# Shaping a minibinder against a halobacterial arginine decarboxylase

We start with a 63-residue minibinder built around three helices, for which no definite placement on the target emerges. That target is arginine decarboxylase from Halobacteria, possibly just one domain of it. Every structure and outcome here comes from a computer model, and none is an assay measurement.

Target: MSDDIAVVWGHGEAGTPLSAFDAALAGAGIHNYNLVTYSSVVPPERSVSKVGRVEAEYGVGTSVGVVLAEAEATRPDETVAAGLGWIRAREGGVLMESSAASAAAVRADLREKLADARRLRDWEWDGDAELAVHEHTVDRTGAVVVAAVYGPVAHGAVGGR

Starting design: SIPIRSREDALRIFREHDEDILRNPNAFLTYFLRRIESPEGRELFRRVHEEYARELIERAARQ

Computed backbone of the complex, before any changes:
Amino acid sequence: MSDDIAVVWGHGEAGTPLSAFDAALAGAGIHNYNLVTYSSVVPPERSVSKVGRVEAEYGVGTSVGVVLAEAEATRPDETVAAGLGWIRAREGGVLMESSAASAAAVRADLREKLADARRLRDWEWDGDAELAVHEHTVDRTGAVVVAAVYGPVAHGAVGGR
Amino acid sequence: SIPIRSREDALRIFREHDEDILRNPNAFLTYFLRRIESPEGRELFRRVHEEYARELIERAARQ
């Protein structure tokens, strides 16, 4: 199993927003897990890789830590987008999420959030921000997701308290 | 965002979503927890969901 934080994405169409969300998760390969949402910090020892879809790496019902961006639309021909952006430094990294009515808006928002995160930290940044943005124009009711998959949540390993 | 301040607030939502919970209780929970603003409301929602989903699944299995 890779140690990389896997960035995955998907979209779905269904009769209701919740069902479309489920379908979007299925597109990303994370629909069968108990998702635990994380804050935006990347440990310095973890790499982030764009892989598109999780391919059955964990057992059904596994608690899996993610940073999740998602959006939905319920009107024909509406466009929605979701995305993640990250930057790395020697000390660690930050990973931000965004959603909007267009990929361009998501990219702009992510760049602003990452710029703010850089200003808060006196770190040795390693290169430019990387983005993963997924856009979908809906037929009726649709959803998009972009997720960074950290992997299984370890009981008692974090904070213990 | 959705205010959840009591067990009944959560049950109101669950009663409208039996089919969704049966189909994928994890997606249901993820979707709604992201729309509940307070930590206390999220914990209450999660706790009542566990009880409700268990009973719903058991009831469906007796068919």

Mutations are always in the binder, and each design is compared with its parent, the best design up to that point.

## 1. N24I

What happens when a polar asparagine in the binder's first connecting loop becomes isoleucine?

Prediction: The design ranks better and becomes the parent. The binder now has a defined placement, with I24 against target helix residues L18 and D22. A branched hydrocarbon plausibly suits L18 better than an amide does.

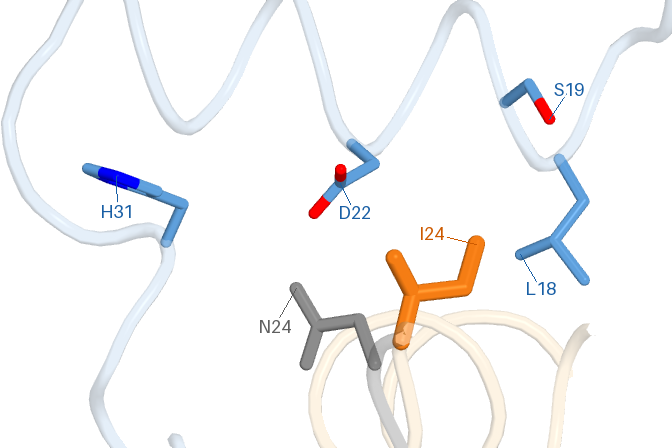
N24I beside target L18, S19, D22 and H31, with the old side chain gray, the new one orange and target residues blue. Each close-up shows one of several predicted models, with close polar atoms joined by dashes; only those that persist from model to model count as bonds in the text.

## 2. R23M

Does it matter if the neighboring arginine, in helix 1, becomes an uncharged methionine?

Prediction: The ranking hardly moves, so the parent stays. R23 only grazes target S19, and M23 finds no lasting partner, suggesting there is little to lose here.

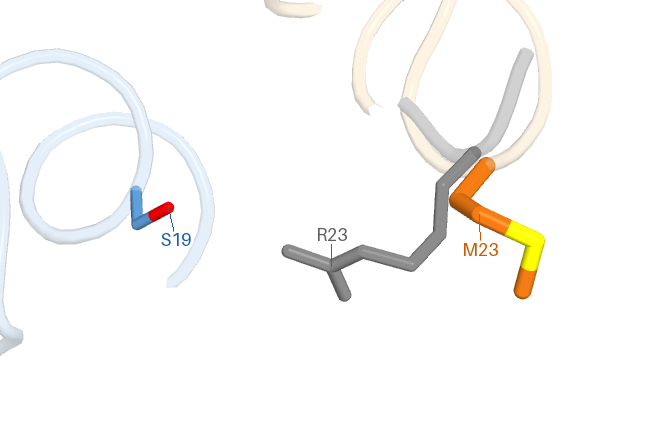
R23M near target S19.

## 3. D20A, I24K and Y31L

How do three changes across helix 1, the loop and helix 2 combine?

Prediction: The design comes out far behind and is dropped, having no reliable placement. In the parent, all three residues touch target L18. I24 also meets target D22, while Y31 rests on F21 and hydrogen-bonds to E72. Disturbing this whole cluster probably does the damage, but no single mutation can be blamed.

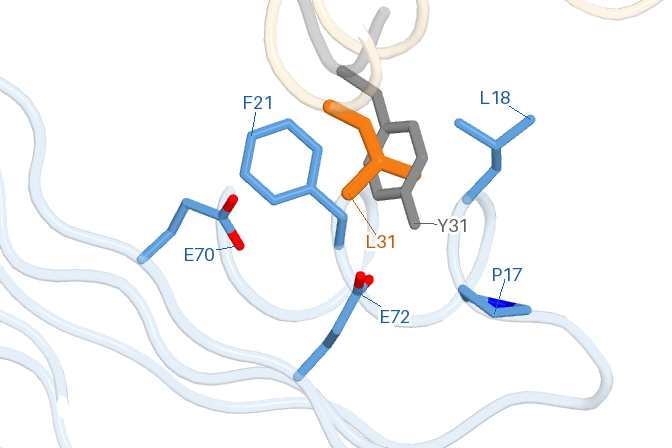
Y31L with target P17, L18, F21, E70 and E72.

## 4. N26W

What does a bulky tryptophan do near the start of helix 2?

Prediction: Predicted affinity is far higher, and this is the new parent. Binder N26 touches target Y33 and N34. W26 keeps both and adds the target's loop residues N32 and G61. Its broad, flat ring likely covers more surface, and a glycine, having no side chain, allows a close approach.

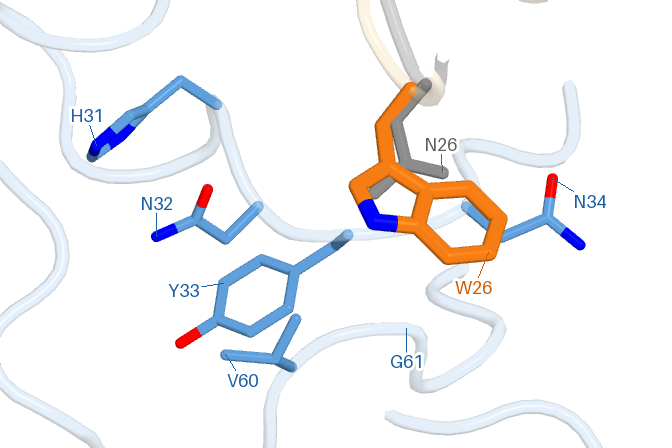
N26W among target H31, N32, Y33, N34, V60 and G61.

## 5. V48I

Does one extra carbon in helix 3 register?

Prediction: The two designs rank about level, and V48 stays. Neither side chain makes a persistent contact with the target, which fits a conservative swap having little effect.

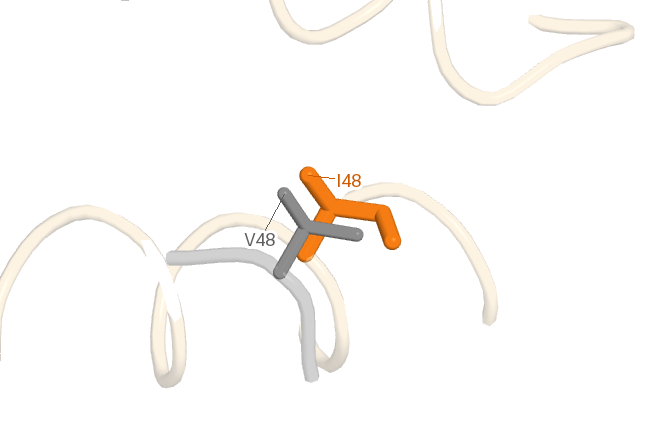
V48I, with no target residue close enough to draw.

## 6. T30V, Y31R and R35Y

What if helix 2 takes three new side chains along its target-facing side?

Prediction: The design is far inferior by the score and is discarded, with its placement uncertain. In the parent, T30 lies against target F21 and L35, and Y31 covers P17, L18 and F21 while bonding to E72. R35 forms salt bridges with target E70 and E72. Putting charge beside a nonpolar patch and removing it beside two glutamates could each be costly.

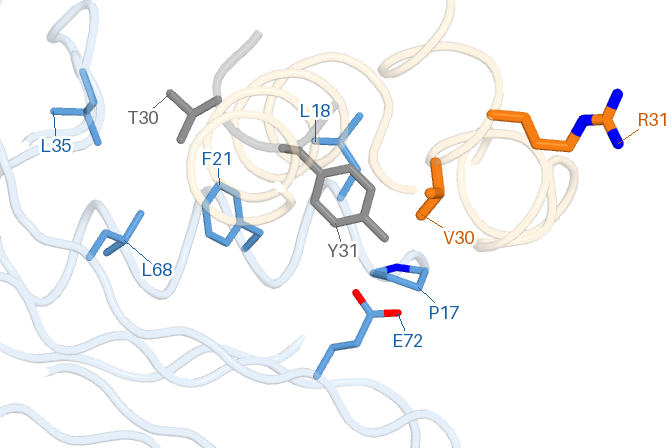
Y31R and T30V, laid onto the earlier design's pose, with target P17, L18, F21, L35, L68 and E72.

## 7. I24L, F28N and Y31L

Can leucines stand in at loop position 24 and helix position 31 while F28 turns polar?

Prediction: This design ranks far worse and is set aside, since the model cannot place it reliably. The parent's I24 and Y31 both contact target L18, and F28 brushes it. Two aromatic rings and the hydrogen bond to target E72 go at once, so the cause is unresolved.

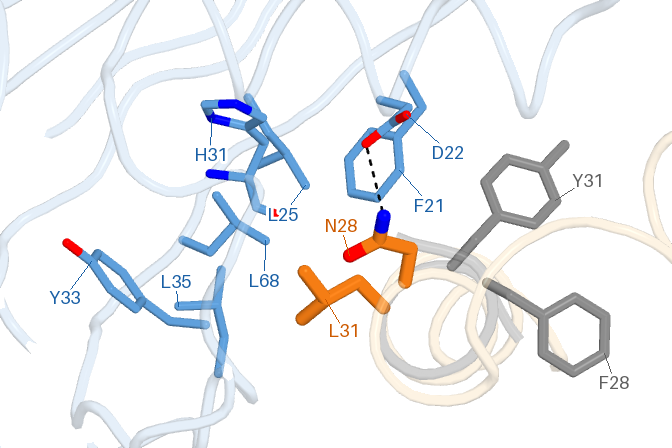
Y31L and F28N, with target residues including F21, D22, L25 and L35.

## 8. Y31V

What happens when only this helix 2 tyrosine changes, to valine?

Prediction: The design is predicted to bind far worse, and Y31 stays. This one mutation is enough to unsettle the complex. Tyrosine offers a ring to target P17, L18 and F21 and a hydroxyl to E72. Valine is short and cannot hydrogen-bond through its side chain, so it probably does neither job well.

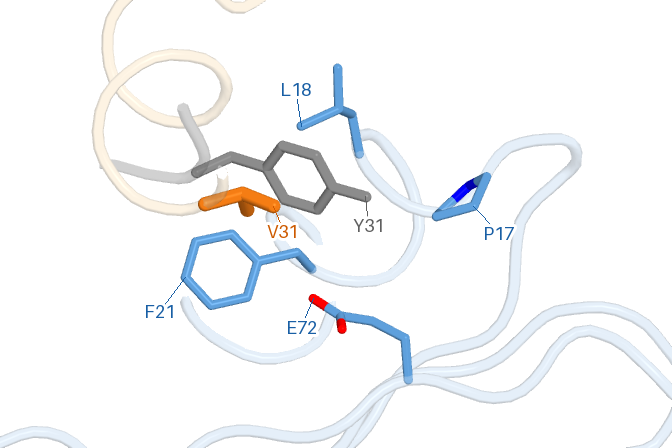
Y31V with target P17, L18, F21 and E72.

## 9. A27M

How does a long, flexible methionine fare in place of a helix 2 alanine?

Prediction: It comes out far behind, and the parent is kept. A27 sits against target D22, whereas the M27 design has no dependable placement. The likely explanation is crowding: where a lone methyl group already reaches the target, a longer chain may hold the helices apart.

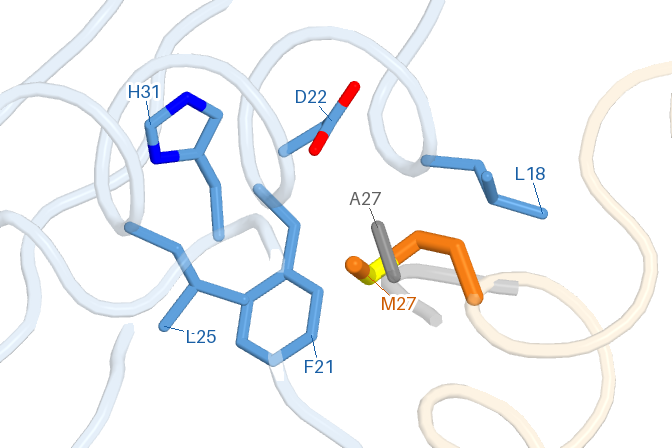
A27M with target L18, F21, D22, L25 and H31.

## 10. I24N, W26T and T30S

What do small polar side chains do at these three sites in the loop and helix 2?

Prediction: Predicted affinity is far lower, and the design is dropped for lack of any gain. Its placement becomes uncertain. The parent's I24 meets target L18 and D22, W26 spans N32, Y33, N34 and G61, and T30 meets F21 and L35. All three sites lose nonpolar surface, a plausible shared cause.

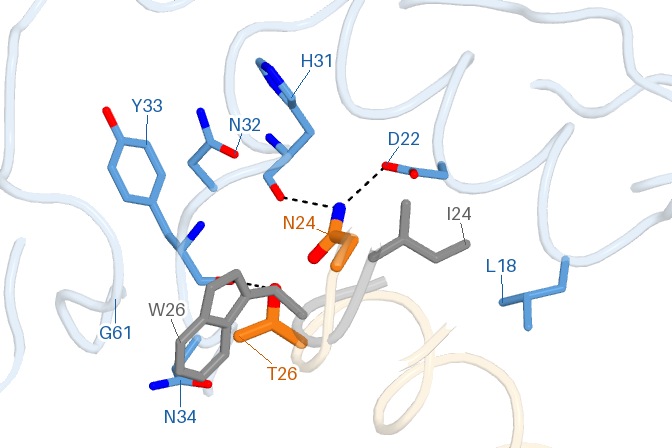
W26T and I24N with target L18, D22, H31, N32, Y33, N34 and G61.

## 11. R34N, R35H and R46Y

What follows from replacing two arginines in helix 2 and one in helix 3?

Prediction: The design ranks far worse and is not kept, as no clear complex emerges. Binder R34 lies along target L68 and E70, hydrogen-bonds to the L68 backbone and forms a salt bridge with E70. R35 pairs with target E70 and E72, while R46 only skims N34. The shorter, largely neutral replacements at 34 and 35 probably suit these acidic strands poorly, though neither is tested alone.

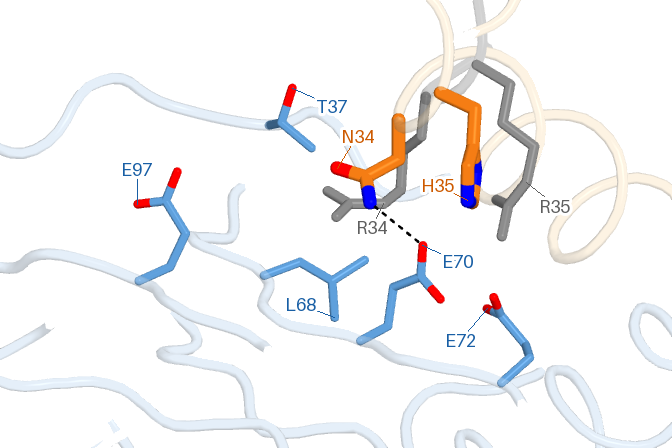
R34N and R35H with target T37, L68, E70, E72 and E97.

## 12. I24N

With W26 present, what does returning the loop to asparagine do?

Prediction: The design is inferior by the score, so I24 stays. N24 still touches target D22 and gains hydrogen bonds to it and to the H31 backbone, but loses L18. Nonpolar contact seems worth more here than those bonds. Because the binder remains docked, I24N alone does not explain design 10.

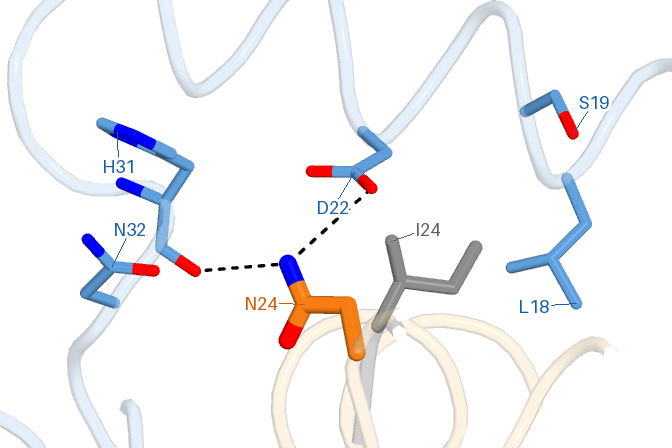
I24N with target L18, S19, D22, H31 and N32.

## 13. P3V, W26T and A27L

What if helix 2 shrinks at one position and grows at the next, alongside a change near the N-terminus?

Prediction: This design is predicted to bind far worse, and the parent stands. The model finds no settled placement. P3 has no regular target partner, but W26 covers target N32, Y33, N34 and G61, and A27 abuts D22. Losing the ring could matter, as could the crowding suggested by A27M.

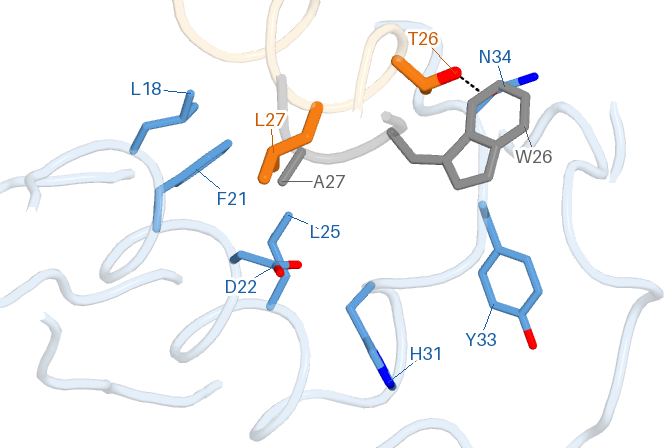
W26T and A27L with target L18, F21, D22, L25, H31, Y33 and N34.

## 14. T30L

How does leucine compare with threonine midway along helix 2?

Prediction: Leucine comes out behind, so T30 is retained. Both residues touch target F21 and L35, and the contacts alone do not explain the decline. Those nonpolar partners might seem to invite leucine, but the smaller threonine may simply fit better.

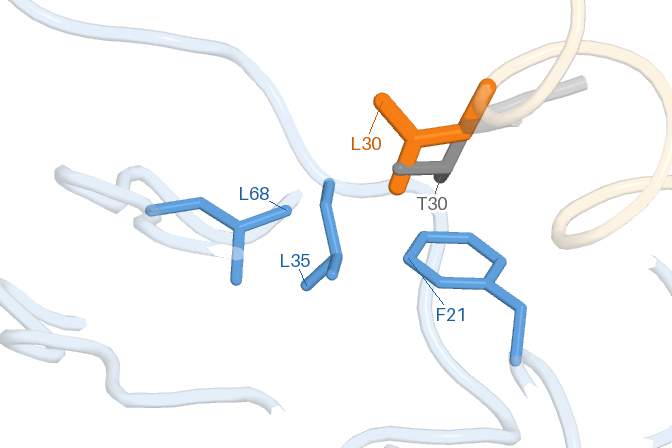
T30L with target F21, L35 and L68.

## 15. I24M

What does an unbranched nonpolar side chain do in the loop?

Prediction: Predicted affinity is essentially unchanged, and the parent stays. M24 keeps target L18 and D22 and adds S19. Elsewhere, binder R23 gains a hydrogen bond to target S19 and a salt bridge with D22, and binder R46 bonds to target N34. These extras bring no clear benefit. Isoleucine and methionine both reach L18, which may be what counts.

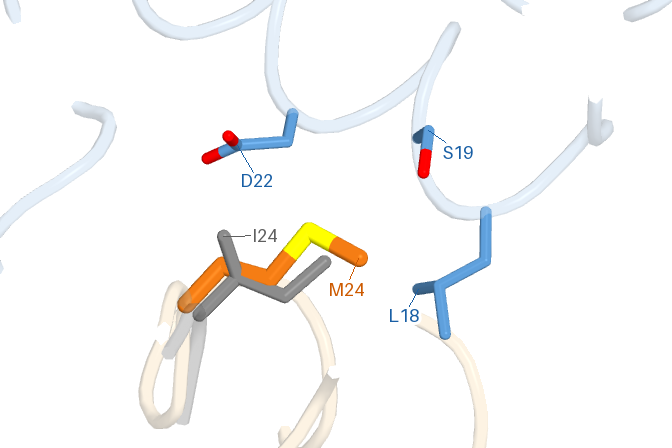
I24M with target L18, S19 and D22.

## 16. F14M, S38D and I57R

What comes of scattered changes in helix 1, the second connecting loop and helix 3?

Prediction: The design is superior by the score and becomes the parent, carrying all three mutations. None of these positions holds a contact with the target before or after, so the interface does not explain the gain. An effect on the binder's own fold or charge is possible, but no one mutation can take the credit.

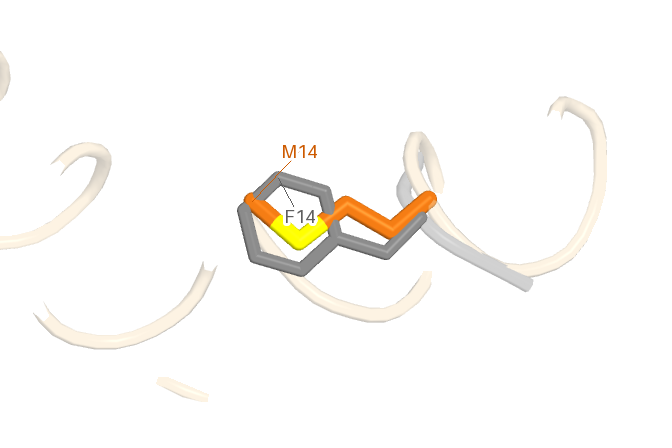
F14M, with no target residue close enough to draw.

## 17. Y31L

On its own, how does leucine serve at position 31 of helix 2?

Prediction: It ranks far worse, and Y31 remains. The parent's tyrosine lies on target L18 and F21 and hydrogen-bonds to E72, while the leucine design cannot be placed with confidence. As with valine, being nonpolar appears insufficient, although ring and hydroxyl are not tested separately. This mutation could by itself account for designs 3 and 7.

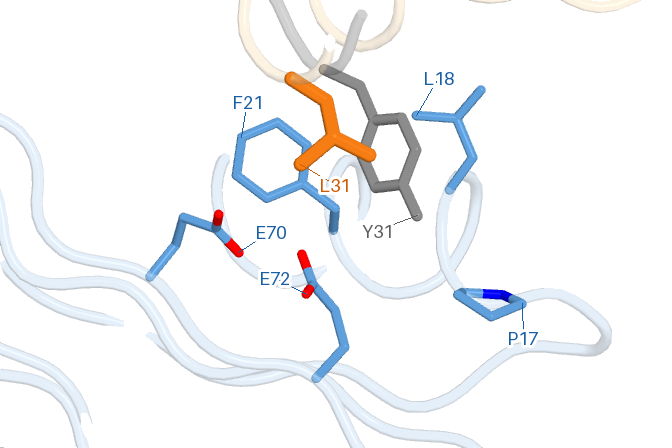
Y31L with target P17, L18, F21, E70 and E72.

## 18. H17I, W26S and T30F

What if an aromatic ring leaves position 26 and another appears a helical turn later, while helix 1 gains an isoleucine?

Prediction: The design comes out far behind and is discarded, with no stable placement found. H17 only brushes target L18. Serine cannot cover the target's N32, Y33, N34 and G61 as W26 does, and phenylalanine may be too large for T30's place against F21 and L35. Their separate effects remain unknown.

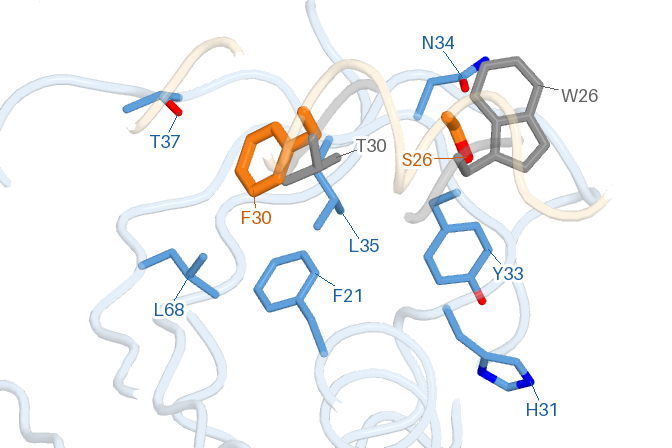
W26S and T30F with target F21, H31, Y33, N34, L35, T37 and L68.

## What this target wants

The best design overall is design 16, which carries F14M, N24I, N26W, S38D and I57R. It ranks far better than the start, and its interface is modelled with confidence.

Final design: SIPIRSREDALRIMREHDEDILRIPWAFLTYFLRRIEDPEGRELFRRVHEEYARELRERAARQ

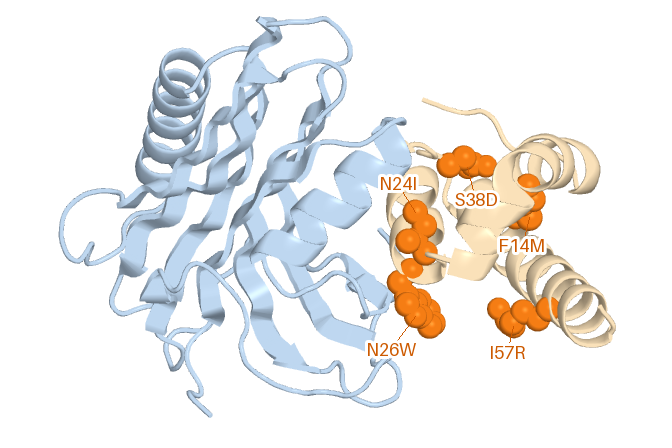
The whole final complex, with the target pale blue, the binder pale orange and side chains that differ from the start as orange spheres.

The predictions favor an interface carried by binder helix 2 and the loop before it. They favor tryptophan at 26, spread over target N32, Y33, N34 and G61, and tyrosine at 31, joining target L18 and F21 to E72. Position 24 does best with a nonpolar side chain, isoleucine or methionine, against target L18. Compact residues are preferred at 27 and 30: alanine against target D22, and threonine against F21 and L35.

Arginines at 34 and 35 complement target E70 and E72, though they are only ever changed alongside other residues. Binder D20 and F28 add contact with target L18, and R23 bonds to S19 but appears replaceable.

The predictions argue against trading Y31 for an aliphatic residue, enlarging A27 or T30, or making position 24 polar. Every design that shrinks W26 or removes R35 also fares far worse, always in combination with other mutations. Extra hydrogen bonds alone do not ensure a better rank here, where the fit of each side chain seems to count for more.